Q: The target is a bacterial glutamyl-tRNA amidotransferase: MDIKEQVQKDRIAALRAGESERKAVLDYVLGEIQKKEKDPHAKGDFAAAILVAYIKSLREFIDSHGAVHPDTADKYTREIGYLAAYLPQQMTDDEIRASAAEIVEAGETRKGLVMKALKEKHGNALDGRRATTVLDAMGLK

The starting nanobody, numbered sequentially, is: QLQLVESGGGLVQAGGSMRLSCAASRNIGDYIVGWHRQAPGKQRELVAKIVFLVTEYADSVKGRFTISRDNTKNTVYLQMNSLKVEDTAVYYCAARDVIDGPDYWGQGTQVTVSS

Predicted structure:
Amino acid sequence: MDIKEQVQKDRIAALRAGESERKAVLDYVLGEIQKKEKDPHAKGDFAAAILVAYIKSLREFIDSHGAVHPDTADKYTREIGYLAAYLPQQMTDDEIRASAAEIVEAGETRKGLVMKALKEKHGNALDGRRATTVLDAMGLK
Amino acid sequence: QLQLVESGGGLVQAGGSMRLSCAASRNIGDYIVGWHRQAPGKQRELVAKIVFLVTEYADSVKGRFTISRDNTKNTVYLQMNSLKVEDTAVYYCAARDVIDGPDYWGQGTQVTVSS
């Protein structure tokens, strides 16, 4: 079952269980997925990409503003938990480095092409900004 | 290619209100969207930013300005209340795909706050 279908089912289950906060988050994400389906410029597995990007924005808020807004940070932490269940576990820096090293050993040394290969291999388990930082630290250009 | 068109600017008296609109040529629900402004002789500064449902504001406008979006109209708004002469600037909408991609900018809309 794809991410959209699972979110649709879980939204109904959240409504029936009275889980209003979880339902609101799933309603919102489902709406964004549905709009992207109608976009002729939509890329690959955009349902997963939307979830990854939303989680990232919540984490960035918590990191930057969470101490000043603890109640909002707590809310966003719960929302990350609701959304992360639909995604593969995100790659760590060590996992990215190991995979990139395999690609470099296979002959590709240019950062953009290594990044393209990483994205093709790992899909939405790969954080693009984290991967860029790892490749820069490896000295790729 | 994404095109952004700002509207809603003009002349307003201090203490007044104004709403700016940023109309996008396609869906931008998964874009980082920001309002920036540039006053004469000053550097362009970020005023407000929205990423999905998360909003952030510059200290100088916190409590007075509200960024919001209507994804059914591909439009992002900046509601500006309690306007001050210091808010006089050209206001620009900017957007970037949250995943990856270039920054897109509108042409700007003039806001002039008279005393």

A: All structures and binding outcomes here are model predictions, so experiments might show something different.

Q: In the first round, does D30S/I99V retain, exceed, or fall short of the starting design's binding?

A: It is predicted to exceed it by far, and becomes the template for further edits. In CDR1, serine trades a salt bridge with target K36 for a hydrogen bond. In CDR3, the smaller valine keeps target A49 and adds K36 and F46, while binder K49 gains a salt bridge with target E60. The binder may sit more snugly, but neither edit can be credited alone.

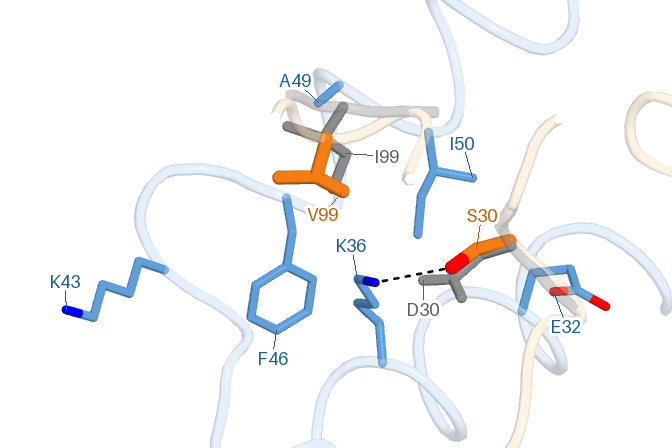
D30S/I99V is shown near target K36, F46 and A49, with old side chains gray, new ones orange and target residues blue. In every panel, a dashed line is a polar contact in that particular model; the text follows the consensus of the predictions, so the two can differ.

Q: How does V54P change affinity for the target?

A: It probably lowers it sharply, by the predictions, so the template stays. This CDR2 valine rests against target S57, L58, F61 and Y76, whereas proline only grazes F61. Binder L53 shifts from target Y28 into the vacated patch, suggesting that proline's rigid backbone reshapes the loop.

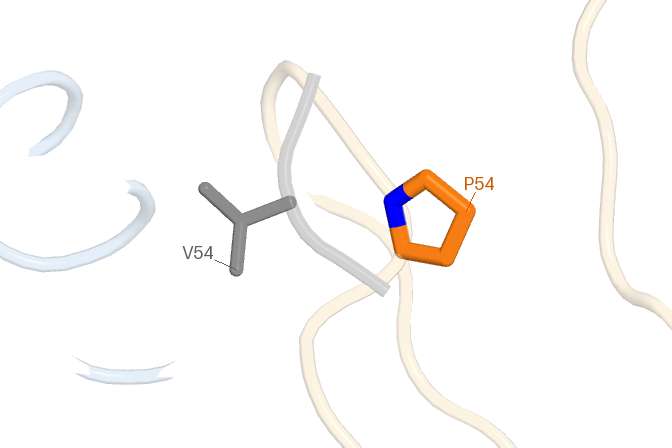
The binder's V54P edit is shown close up.

Q: Would L53M make a stronger or a weaker candidate?

A: Neither; its predicted binding seems equivalent, and leucine stays. Both side chains lie against target Y28, which apparently accepts either hydrophobic partner. Binder framework residue K62 also meets target H65, without evident benefit.

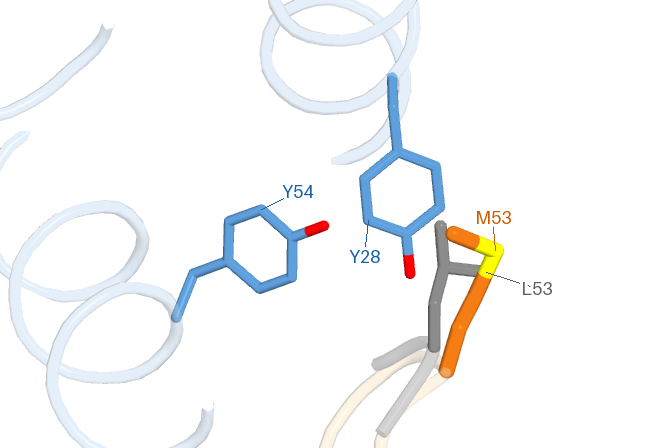
L53M is shown beside target Y28 and Y54.

Q: What is the verdict on S30Q/F52I: tighter, looser, or the same?

A: Much looser, as computed, with no reliable bound arrangement. In the template, S30 hydrogen-bonds to target K36, and F52 in CDR2 nestles among target Y28, E32, I50, A53 and Y54. Isoleucine may fill that site poorly compared with a flat ring, though glutamine could share the blame. Both edits are dropped.

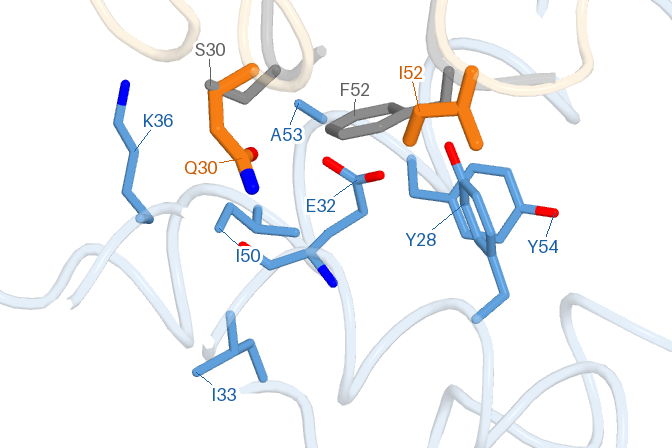
S30Q/F52I is shown with target Y28, K36, I50 and Y54.

Q: Does F52R/V99P match, exceed, or fall short of the template's binding?

A: It is predicted to fall far short and is discarded. No dependable complex emerges, so only the old contacts offer clues. Arginine brings charge into the phenylalanine's largely hydrophobic site, and proline may distort CDR3 where valine meets target K36, F46 and A49.

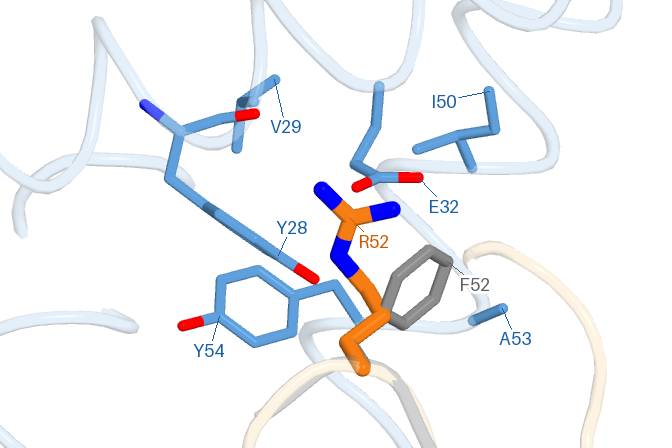
F52R is shown among target Y28, E32, I50 and Y54.

Q: What does G29K/L53M do to affinity?

A: It probably lowers it greatly, since the model cannot place this variant with confidence. L53M alone is neutral, which points to G29K or the combination. G29 in CDR1 just brushes target E32. Lysine might seem suited to that acid, but the loop may need glycine's small size or flexibility. The template is unchanged.

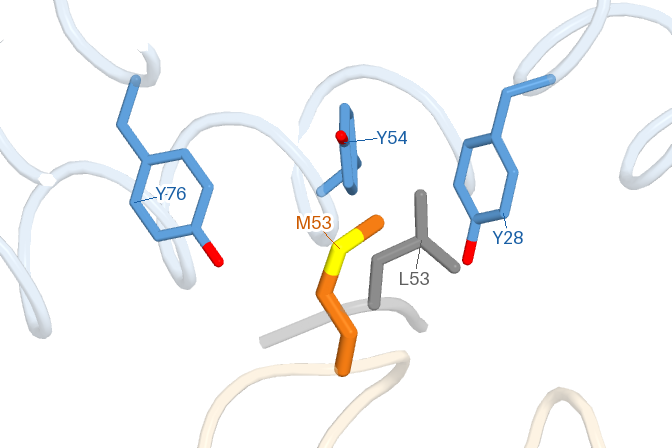
L53M is shown with target Y28, Y54 and Y76.

Q: Is V51L/E56F a stronger or a weaker candidate?

A: Neither, it seems: modelled binding is about equal, so the pair is not kept. In CDR2, L51 adds target A53 to the existing S57 contact. F56 keeps target H65, reaches S64, and removes a negative charge near E60. Meanwhile, binder V99 loses target A49, so gains and losses may cancel.

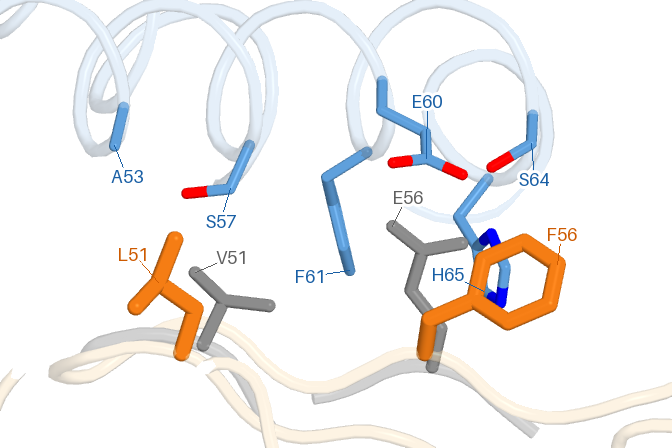
V51L/E56F is shown beside target A53, S57, S64 and H65.

Q: Is binding tighter, looser, or the same with Y31L/V54P?

A: Far looser in the prediction, with no trustworthy placement, so neither edit stays. Y31 in CDR1 only skims target K36 in the template, while V54 covers a hydrophobic patch. V54P is damaging by itself and could explain this, leaving the effect of Y31L unknown.

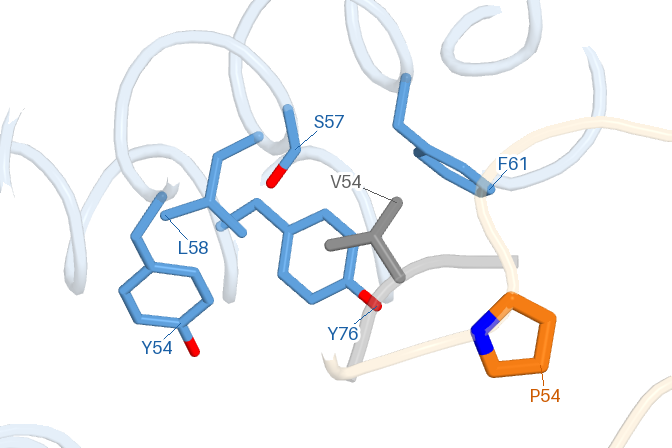
V54P is shown against target S57, L58, F61 and Y76.

Q: Does E56F alone retain, exceed, or fall short of the template's binding?

A: It exceeds it in the model and becomes the template. Glutamate touches target H65 but sits near the like-charged E60. Phenylalanine lies against target S57, E60, F61 and H65, plausibly replacing repulsion with packing. The earlier tie suggests that V51L offsets this benefit, perhaps by changing how the ring sits.

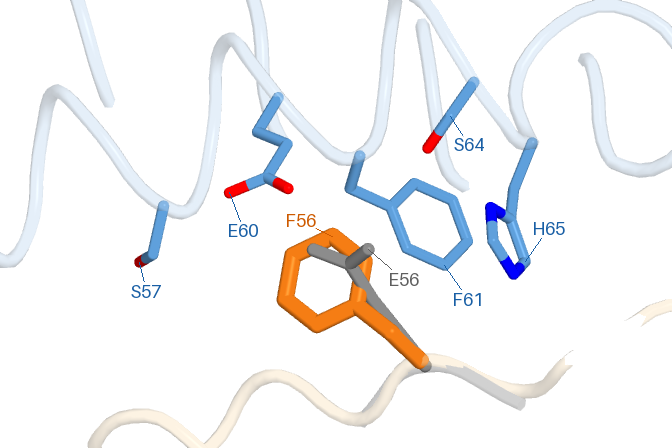
E56F is shown with target S57, E60, F61 and H65.

Q: How does R26Y/L53Y change affinity in the next round?

A: It probably leaves predicted affinity unchanged, and the template stands. Position 26 in CDR1 loses its faint touch on target H41. Y53 keeps target Y28, adds packing with Y54 and Y76, and hydrogen-bonds to Y54 and E79. However, binder D97 comes near the like-charged target D39. The contacts don't fully explain the tie.

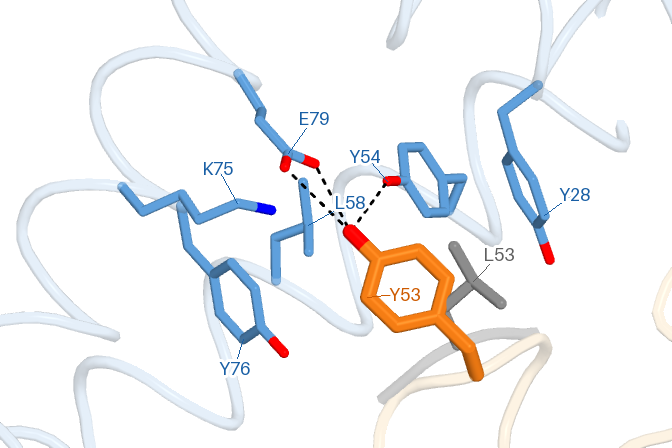
L53Y is shown among target Y28, Y54, Y76 and E79.

Q: Would F52W/D100G be a stronger or a weaker candidate?

A: Much weaker, the predictions suggest, with no convincing bound structure, so it is set aside. Tryptophan may be too bulky for the phenylalanine's site around target I50, A53 and Y54. D100 has no lasting target contact, but glycine there could loosen CDR3, so the cause is unresolved.

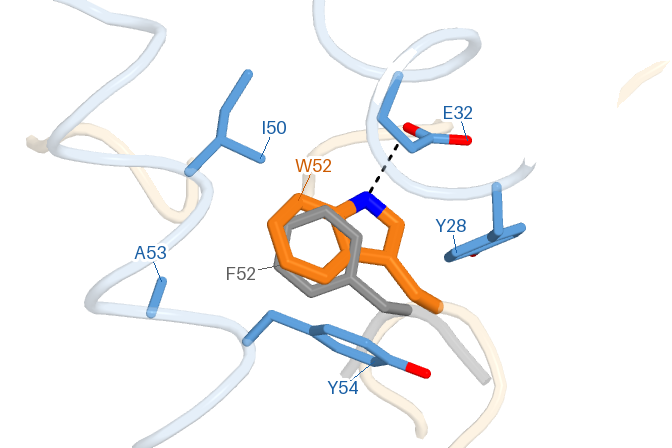
F52W is shown with target Y28, E32, I50, A53 and Y54.

Q: What is the verdict on I32A/L53R?

A: Tighter, as predicted, and both edits enter the template. Where leucine simply leans on target Y28, arginine adds a backbone hydrogen bond to it, a hydrogen bond to target Y54 and a salt bridge with E79.

There are apparent costs: R53 nears target K75, and binder D97 nears target D39, both like-charge pairings. Binder S30 loses its hydrogen bond to target K36, and binder V54 and V98 lose target S57 and A53, respectively. Arginine's polar network plausibly outweighs these, although I32A, in CDR1 with no steady target contact before or after, could help indirectly.

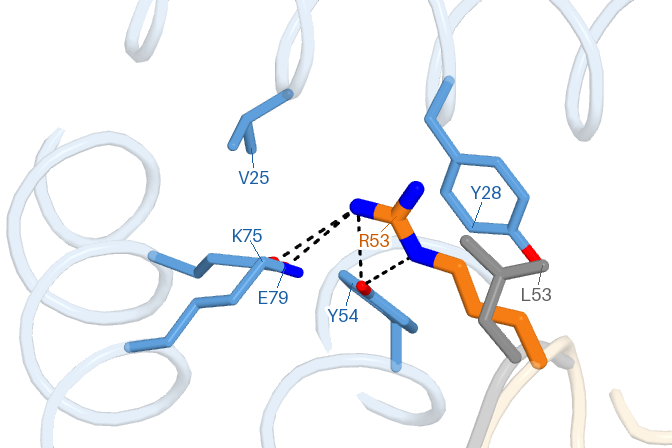
L53R is shown beside target Y28, Y54, K75 and E79.

Q: Does R26N/S30Y retain, exceed, or fall short of that binding?

A: It is expected to retain it, and is not adopted. Asparagine gives up the contact R26 now makes with target H41. Tyrosine exchanges serine's contact with target K36 for K35 and D39, hydrogen-bonding to the latter's backbone, while binder V99 loses target F46. It looks like an even trade.

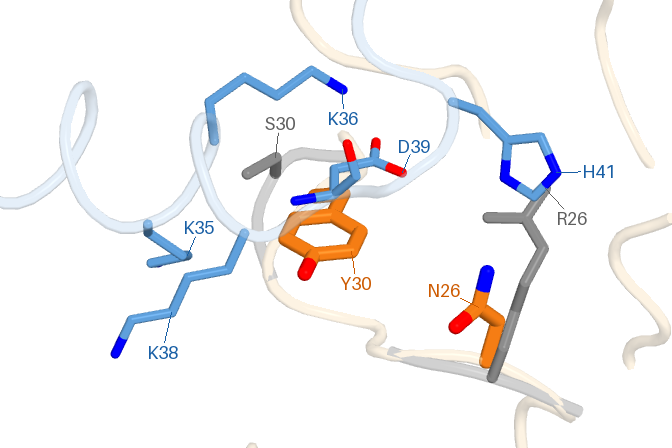
R26N/S30Y is shown near target K35, K36, D39 and H41.

Q: How does R26Y alone affect affinity?

A: Computed affinity is about unchanged, so arginine stays. Either side chain rests on target H41, suggesting that this contact needs no positive charge.

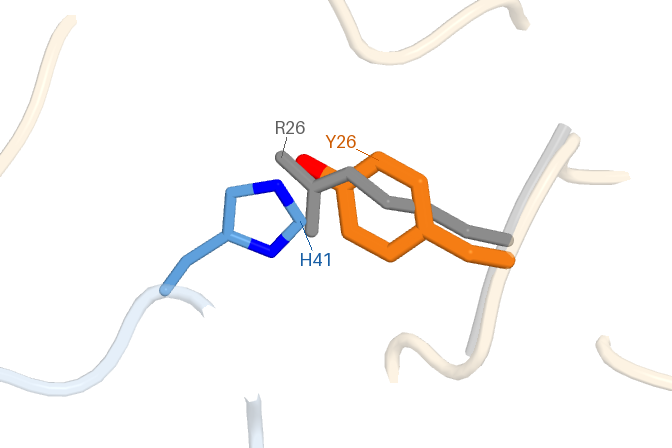
R26Y is shown next to target H41.

Q: Would V54Y make a stronger or a weaker candidate?

A: Far weaker, it seems from the model, so valine stays. Valine touches target F61 and Y76. The new tyrosine keeps Y76, loses F61, and gains target L58 and Y54, hydrogen-bonding to the latter. Binder V99 gains target I50, but binder F56 and Y57 both lose target H65. The larger ring may push that stretch of CDR2 out of place.

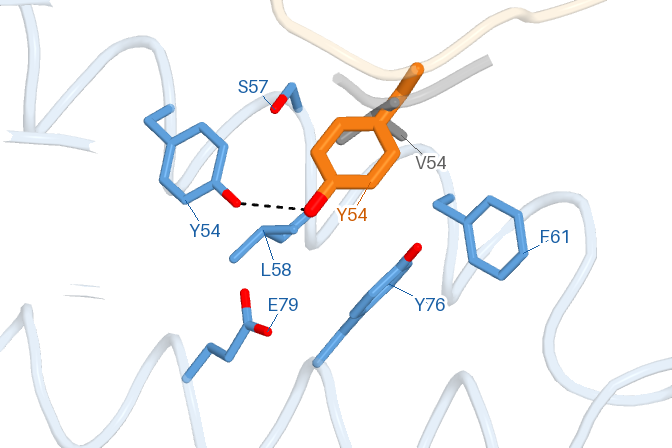
Binder edit V54Y is shown among target Y54, L58, F61 and Y76.

Q: Which design comes out best overall?

A: The one carrying D30S/I32A/L53R/E56F/I99V, predicted to bind far better than the start, with a confidently modelled interface: QLQLVESGGGLVQAGGSMRLSCAASRNIGSYAVGWHRQAPGKQRELVAKIVFRVTFYADSVKGRFTISRDNTKNTVYLQMNSLKVEDTAVYYCAARDVVDGPDYWGQGTQVTVSS

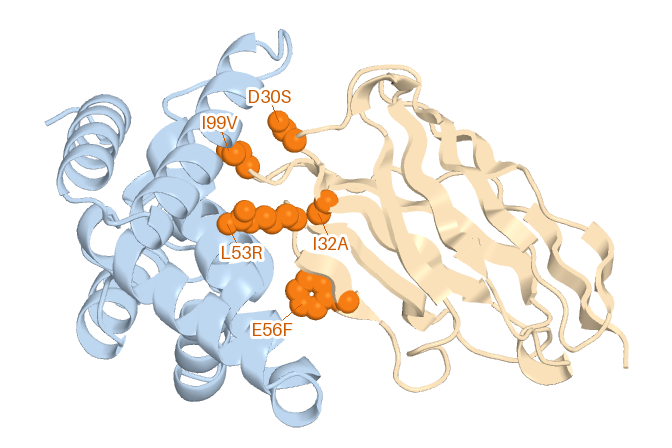
The final complex is shown with the target pale blue, the binder pale orange and the changed side chains as orange spheres.

Q: What does this target want from a binder?

A: The predictions favor an interface carried by CDR2 against the target's helices. That means phenylalanine at 52 for the site around target I50, A53 and Y54, compact valine at 54 against target F61 and Y76, and an aromatic rather than an acid at 56, with valine kept at 51. Around this core, binder K49 and R53 pair with target E60 and E79.

On the other loops, they favor small, neutral S30 together with V99 near target K36, which also forms a salt bridge with binder D97. Binder positions 26 and 53 tolerate some variety. The predictions argue against proline or tyrosine at 54 and, less certainly because those edits come in pairs, against replacing F52 or putting lysine at 29.